A helical minibinder against ribosomal silencing factor RsfS

We start with a 75-residue minibinder that lays its second and third helices against our target, the ribosomal silencing factor RsfS from Eubacteriales. Every structure and outcome here is computed, with no binding measurement behind it.

The target: MEIKEKLEIIQNAIEAKKGFDIDTIFIGEKSSIADYFVICSANNKSQAESIMDEVDEKLAVQGILPRRVEGKVTSNWIIMDYEDIIVHIFLSDDREYYNLERLWKNLEIESEE

The starting design: SEIRRRIVERLREIVREAENKTPRELMELLYDYFDEIEEDLSVDDQIFFFYEFPRAAVRGLSIIEEAERERRARQ

Backbone model:
Amino acid sequence: MEIKEKLEIIQNAIEAKKGFDIDTIFIGEKSSIADYFVICSANNKSQAESIMDEVDEKLAVQGILPRRVEGKVTSNWIIMDYEDIIVHIFLSDDREYYNLERLWKNLEIESEE
Amino acid sequence: SEIRRRIVERLREIVREAENKTPRELMELLYDYFDEIEEDLSVDDQIFFFYEFPRAAVRGLSIIEEAERERRARQ
């Protein structure tokens, strides 16, 4: 499956479960770690788990399984590692409280100066 | 690279001490480290950091939760 098709499935799954503040960051030409980071927010732990379950289910139907899923214990910050795409699901309150956007905003503005 | 090796080593060190921390203390240590090195990171190393930092944070938070459950189970 092409990576843009995987991205579309992931984005649609996030949207279907009302994930918001969705950021997709291309990093593939700058790093061998992955090609994309996909970042979204959830209002609560139940919704974060619902987003995770939907992403997992929709990709599993295509025969695509994550290399690793981390953060399920607390559900405040779930990381789904699909090797070329890394999905981050945050509770919106924790995203603001820990200033988590700081981690990737430098990646977005680095090309400006 | 040298900077990447330092990042992994430091993050692992912080995570190893996680069970003795609150979640807030853990995140403060991680961000203190990010503040310490941020200006030294190339774009490629920033991407590497963004891959490793969240994994360390999530792992440390899980360790704290497991330690609290074990402590309560013994009391």
């Amino acid at each position: 499956m092409e990576i843009k098709e995987k991205l579309e499935i992931i984005q649609n799954a996030i949207e279907a479960k009302k994930g918001f503040d969705i950021d997709t960051i291309f990093i593939g030409e700058k790093s061998s770690i992955a090609d994309y980071f996909v970042i979204c927010s959830a209002n609560n732990k139940s919704q974060a788990e619902s987003i995770m379950d939907e992403v997992d289910e929709k990709l599993a139907v295509q025969g695509i399984l994550p290399r690793r899923v981390e953060g399920k214990v607390t559900s405040n910050w779930i990381i789904m590692d699909y090797e070329d795409i890394i999905v981050h699901i945050f509770l919106s309150d924790d995203r603001e409280y820990y200033n988590l956007e700081r981690l990737w905003k430098n990646l977005e503005i680095e090309s400006e100066e | 690279s040298e900077i990447r090796r330092r990042i992994v080593e430091r993050l692992r060190e912080i995570v190893r001490e996680a069970e003795n921390k609150t979640p807030r203390e853990l995140m403060e240590l991680l961000y203190d480290y990010f503040d310490e090195i941020e200006e030294d990171l190339s774009v490629d190393d920033q991407i590497f950091f963004f891959y490793e930092f969240p994994r360390a944070a999530v792992r440390g938070l899980s360790i704290i939760e497991e330690a609290e459950r074990e402590r309560r189970a013994r009391q």

On the binder's second helix, Tyr31, Phe34, Asp35 and Glu38 gather around the target's Arg102. Its third helix sets Ile47, Phe50, Tyr51, Pro54 and Val58 along a largely hydrophobic target surface that includes Ile33, Phe37 and Trp77. Each round alters the best design so far, which we call the reference.

1. We begin with arginine in place of Glu38, a second-helix residue that forms a salt bridge with the target's Arg102. Predicted binding is essentially unchanged, and the reference stays. The arginine finds no lasting partner, which suggests that this bridge is dispensable.

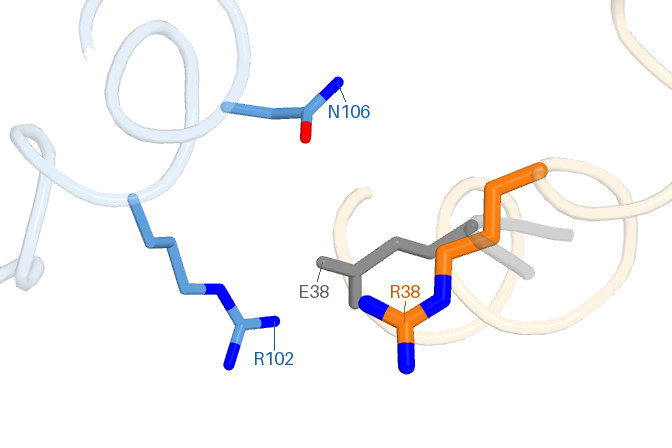
Arginine in place of Glu38 near target Arg102 and Asn106, with the old side chain gray, the new one orange and target residues blue. Only one of the repeated predictions is pictured each time, with dashes for its possible hydrogen bonds; the description keeps to bonds found in a majority of the models.

2. Next comes leucine in place of Tyr51, which reaches from the third helix to rest on target Ile33 and hydrogen-bond to Asp81. The variant is predicted to bind worse. Leucine only grazes target Ile33 and Ile86, so the site probably needs tyrosine's reach, its hydroxyl, or both.

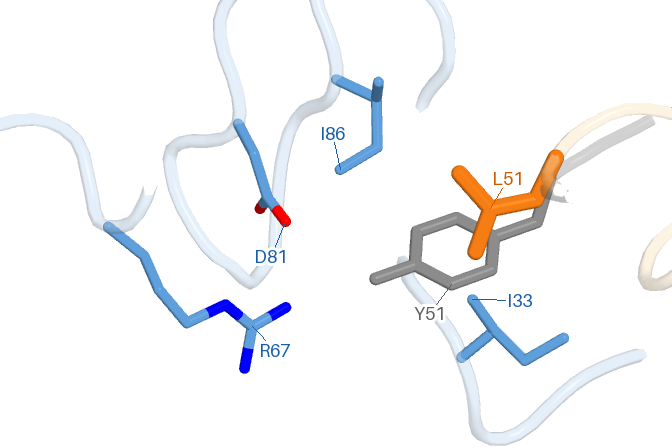
Leucine in place of Tyr51, with target Ile33, Asp81 and Ile86.

3. We put aspartate in place of Val43, which lies early in the third helix against target Lys30 and Glu110. This comes out ahead in the prediction and becomes the reference. Aspartate merely brushes Lys30, so packing does not explain the gain; a negative charge near that lysine may be what helps.

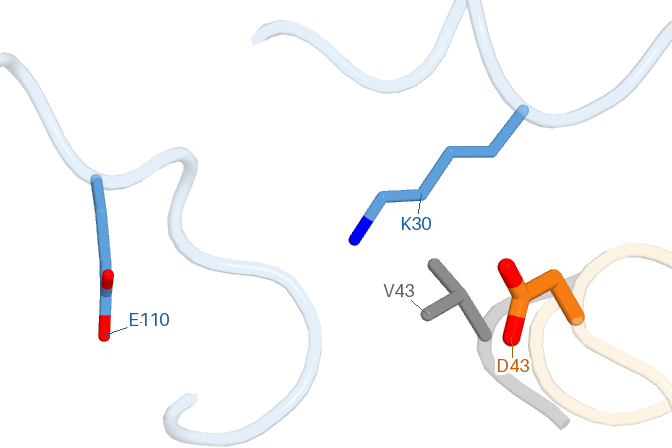
Aspartate in place of Val43, with target Lys30 and Glu110.

4. This round tries asparagine in place of Glu38, which now hydrogen-bonds to target Asn106. Predicted binding is about the same, and glutamate stays. The shorter amide makes no stable contact, again suggesting that the position contributes little.

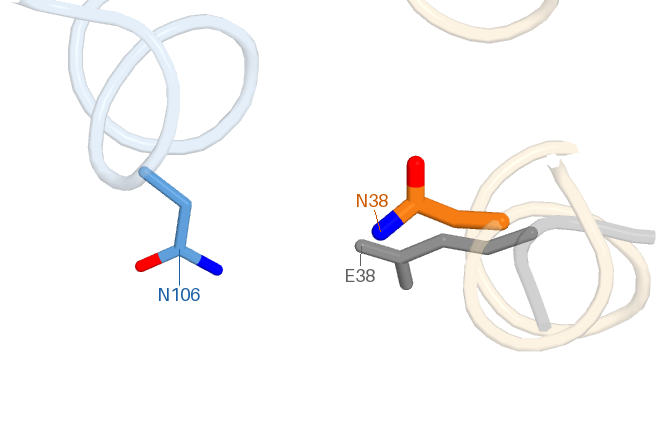
Asparagine in place of Glu38, with target Asn106.

5. Now we have asparagine in place of Tyr51, whose ring meets target Ile33 and whose hydrogen bonds in this reference go to Arg68 and Asp81. Predicted binding is greatly reduced. The binder cannot be placed reliably, so there are no new contacts to read. Taken with leucine, this implies that neither a small polar group nor a plain hydrocarbon replaces a ring with a polar tip.

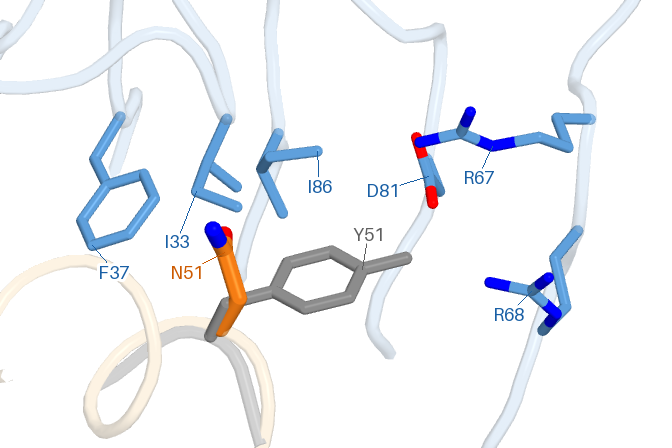
Asparagine in place of Tyr51, laid onto the reference's pose, with target Ile33, Arg68 and Asp81.

6. Two third-helix substitutions come together: isoleucine in place of Phe48, which touches target Ile33, and methionine in place of Ala57, which touches target Trp77. The pair is inferior by the score. Isoleucine hardly reaches Ile33, while methionine keeps the Trp77 contact. Lost packing or added bulk could be responsible, and this round cannot separate them.

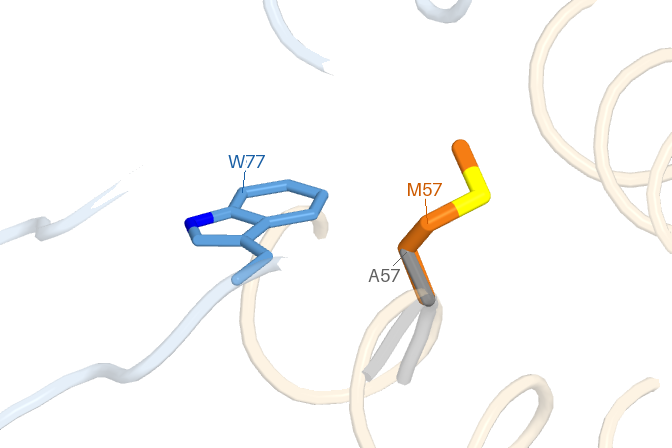
Methionine in place of Ala57 in the double substitution, with target Trp77.

7. Here the only change is methionine in place of Ala57, the small residue against target Trp77. This is predicted to impair binding. Methionine still rests on the ring, and the contacts give no clear cause. Perhaps the space suits a methyl group better than a long, flexible chain.

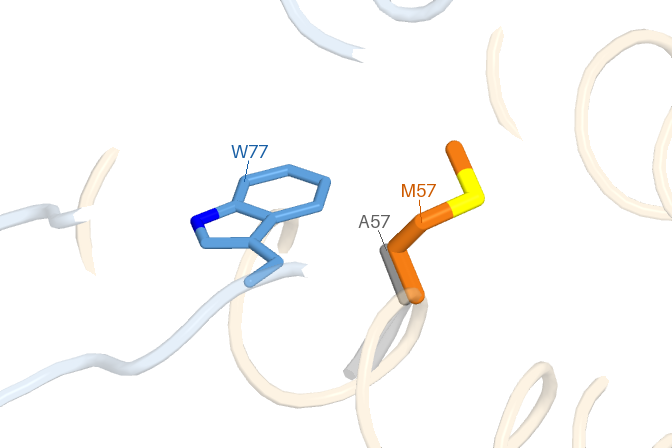
Methionine in place of Ala57 alone, with target Trp77.

8. On the same helix we combine leucine in place of Asp43, which skims target Lys30, with methionine in place of Ser62, which meets target Val73. The design comes out far behind in the prediction. Leucine lies against target Lys30 and Glu110, as valine did, and methionine has no steady partner. Losing the charge at 43 plausibly contributes, but neither substitution is isolated.

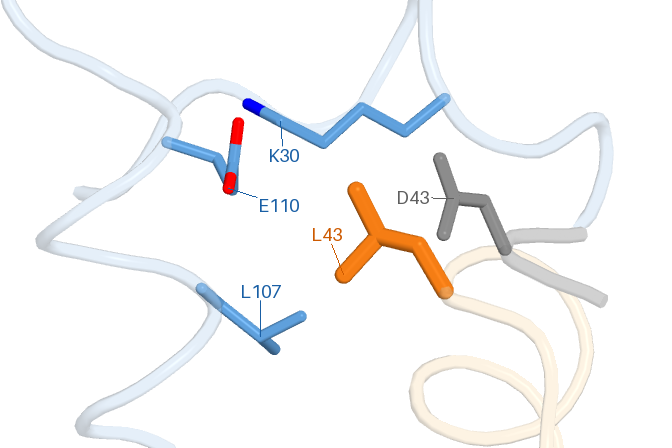
Leucine in place of Asp43, with target Lys30, Leu107 and Glu110.

9. On the second helix we try tryptophan in place of Tyr31, which hydrogen-bonds to the target backbone at Tyr98 and Asn99 and leans on Arg102 and Leu103. Predicted binding is improved, and this is our new reference. Tryptophan keeps the bond to Tyr98 and lies against Tyr98, Asn99 and Arg102, while the binder's Arg24 and Met27 gain contacts with target Tyr97. The broader ring may seat this helix more favorably.

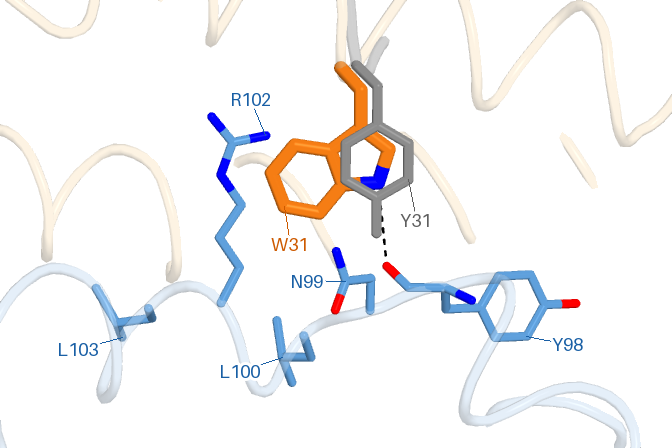
Tryptophan in place of Tyr31, with target Tyr98, Asn99 and Arg102.

10. We next pair tyrosine in place of Glu38 with tyrosine in place of Phe50. The glutamate bonds to target Arg102 and Asn106, and the phenylalanine sits on target Leu100 and Leu103. The variant is predicted to bind far worse. Tyr38 makes only glancing contact, while Tyr50 meets target Phe37, Leu103 and Leu107 and hydrogen-bonds to the Leu103 backbone. Since position 38 tolerates other changes, a hydroxyl in a hydrophobic site is the likelier culprit, though that remains unproven.

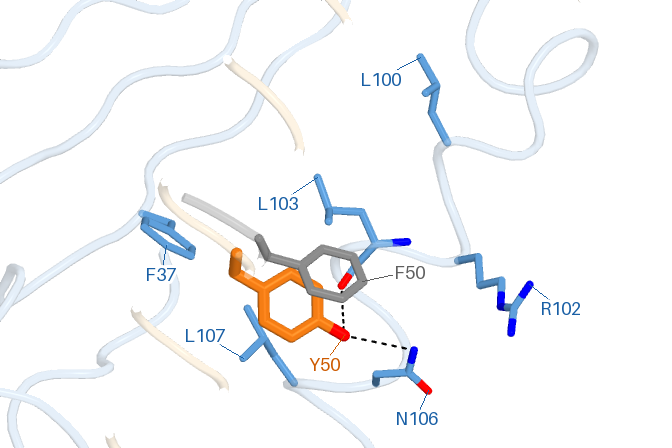
Tyrosine in place of Phe50, with target Phe37, Leu100, Leu103 and Leu107.

11. Consider tyrosine in place of Arg55, a third-helix residue that forms a salt bridge with target Glu70 but sits close to the positive Arg68. Predicted binding holds about level, so arginine stays. Tyrosine contacts target Arg68, Glu70 and Ile79 and hydrogen-bonds to Asp81. These contacts and the relief of repulsion may offset the lost bridge.

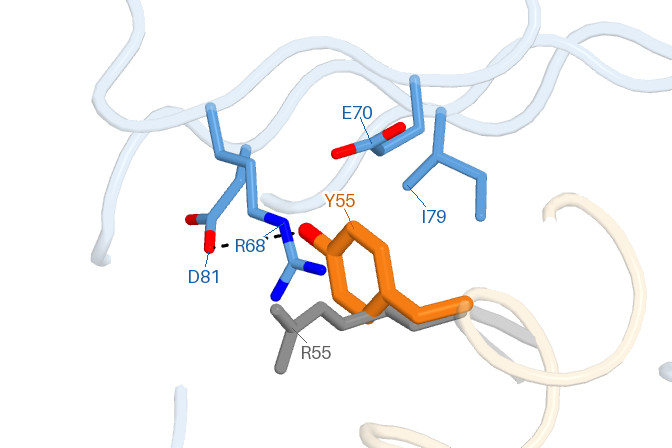
Tyrosine in place of Arg55, with target Arg68, Glu70, Ile79 and Asp81.

12. The third helix now takes methionine in place of Phe53, which grazes target Trp77 and Tyr98, and arginine in place of Leu61, which rests on Tyr98. The pair is superior by the score, and both enter the reference. Methionine makes no lasting contact, whereas arginine reaches target Thr74 and Asn76 and hydrogen-bonds to Tyr98. A long polar side chain plausibly suits this loop, but we cannot credit either substitution alone.

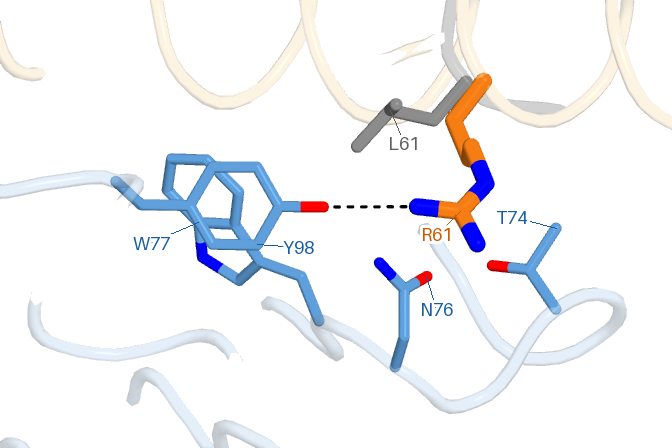
Arginine in place of Leu61, with target Thr74, Asn76 and Tyr98.

13. We turn to tyrosine in place of Val58, which sits among Glu70, Trp77 and Ile79 on the target's strands. Predicted binding is sharply reduced. Tyrosine trades those partners for target Gly71, and the binder's Pro54 and Ala57 lose touch with target His88 and Trp77, respectively. The ring is probably too large for valine's niche.

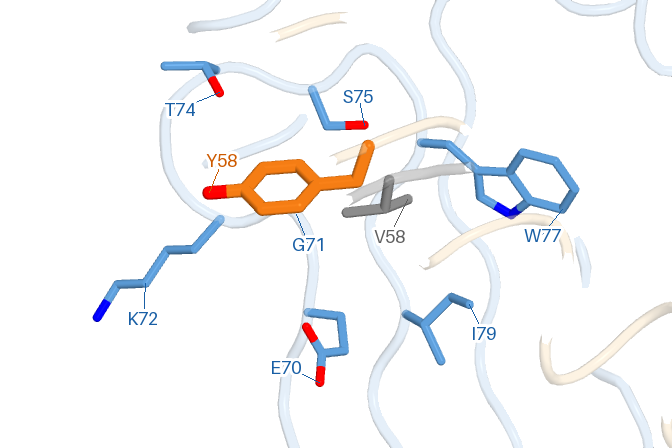
Tyrosine in place of Val58, with target Glu70, Gly71, Trp77 and Ile79.

14. Back on the second helix, we put tyrosine in place of Phe34, which lies against target Arg102. The prediction is roughly a tie, and the reference stands. Tyrosine keeps that contact and hydrogen-bonds to target Asn106, but the binder's Gln46 loses its own bond there, so the effects may cancel.

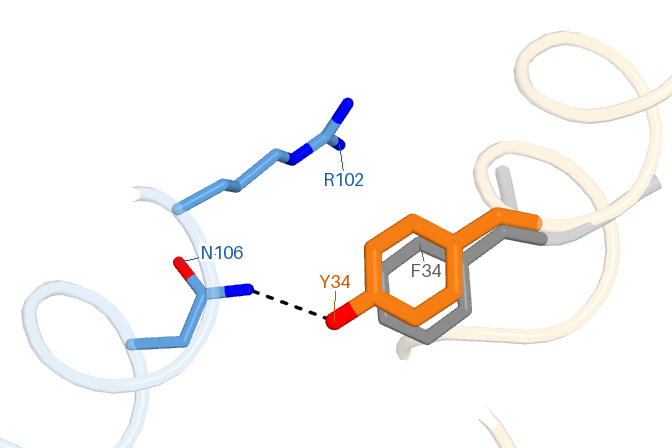
Tyrosine in place of Phe34, with target Arg102 and Asn106.

15. This round restores tyrosine in place of Trp31, which bonds to the backbone of target Tyr98 and touches Tyr98, Asn99 and Arg102. Predicted binding is nearly unchanged, and we keep tryptophan. Tyrosine bonds to the backbone at both Tyr98 and Asn99 and still meets Arg102. Tryptophan's earlier advantage may depend on the surrounding sequence; the contacts do not settle why.

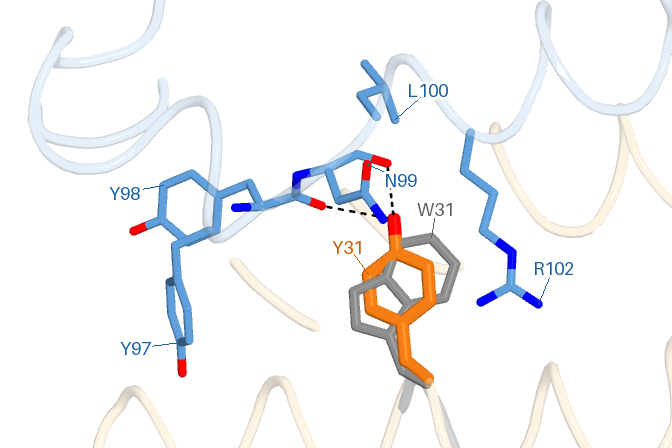
Tyrosine in place of Trp31, with target Tyr98, Asn99 and Arg102.

16. Farther along the third helix comes threonine in place of Glu65, which touches target Thr74. This is predicted to impair binding severely. Threonine holds no target contact, and the binder's Arg24, Arg55 and Ala57 lose interactions too. Shorter reach and threonine's poorer fit to a helix may matter, though the local contact hardly explains so large a drop.

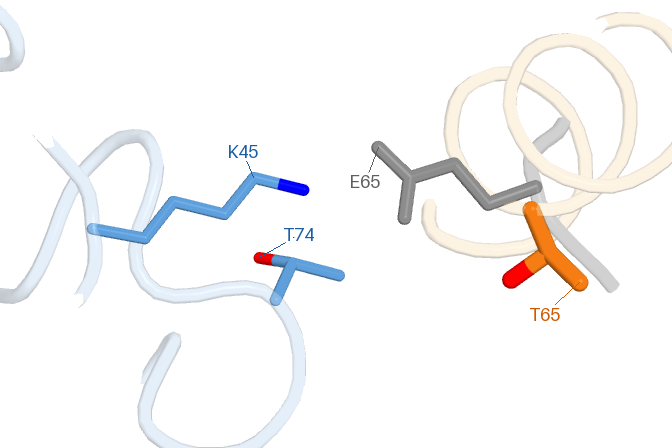
Threonine in place of Glu65, with target Lys45 and Thr74.

17. We try threonine in place of Ser62, which now lightly touches target Thr74. Predicted binding stays about the same, and serine remains. Threonine's contact is just as light, so its extra methyl group apparently adds little.

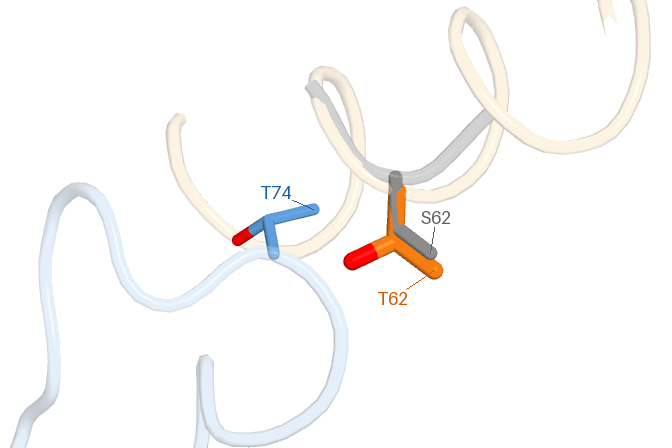
Threonine in place of Ser62, with target Thr74.

The best design is the one from round 12, carrying Asp43, Trp31, Met53 and Arg61. It is predicted to bind far better than the start, with a confidently modelled interface in which Asp43 forms a salt bridge with target Lys30.

Its sequence: SEIRRRIVERLREIVREAENKTPRELMELLWDYFDEIEEDLSDDDQIFFFYEMPRAAVRGRSIIEEAERERRARQ

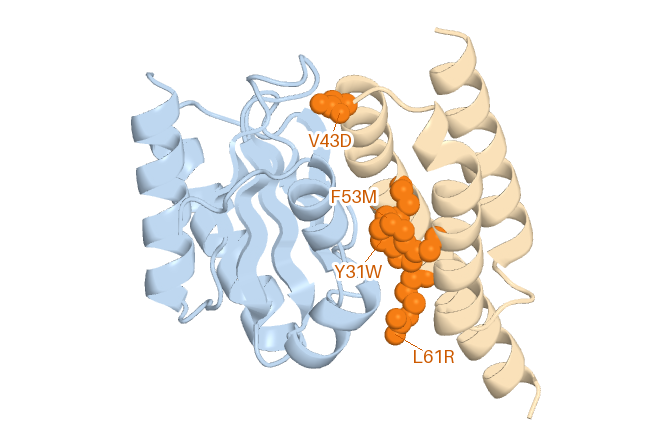
The final complex, with the target pale blue, the binder pale orange and side chains that differ from the start as orange spheres.

So what does this target want? At the center of the binder's third helix, the predictions favor Tyr51, spanning target Ile33, Arg68 and Asp81, and compact side chains at 57 and 58 against target Trp77. On the second helix, they favor a hydrogen-bonding aromatic at 31, where tryptophan matches or beats tyrosine. Toward the edges they favor aspartate at 43 near target Lys30 and glutamate at 65 beside target Thr74. Phenylalanine at 50 and arginine at 61 also look useful, on the weaker evidence of paired substitutions.

Binder positions 34, 38, 55 and 62 tolerate the single changes tried, and an added hydrogen bond does not guarantee a predicted gain. The predictions argue against shortening Tyr51, adding bulk at 57 or 58, and putting threonine in place of Glu65.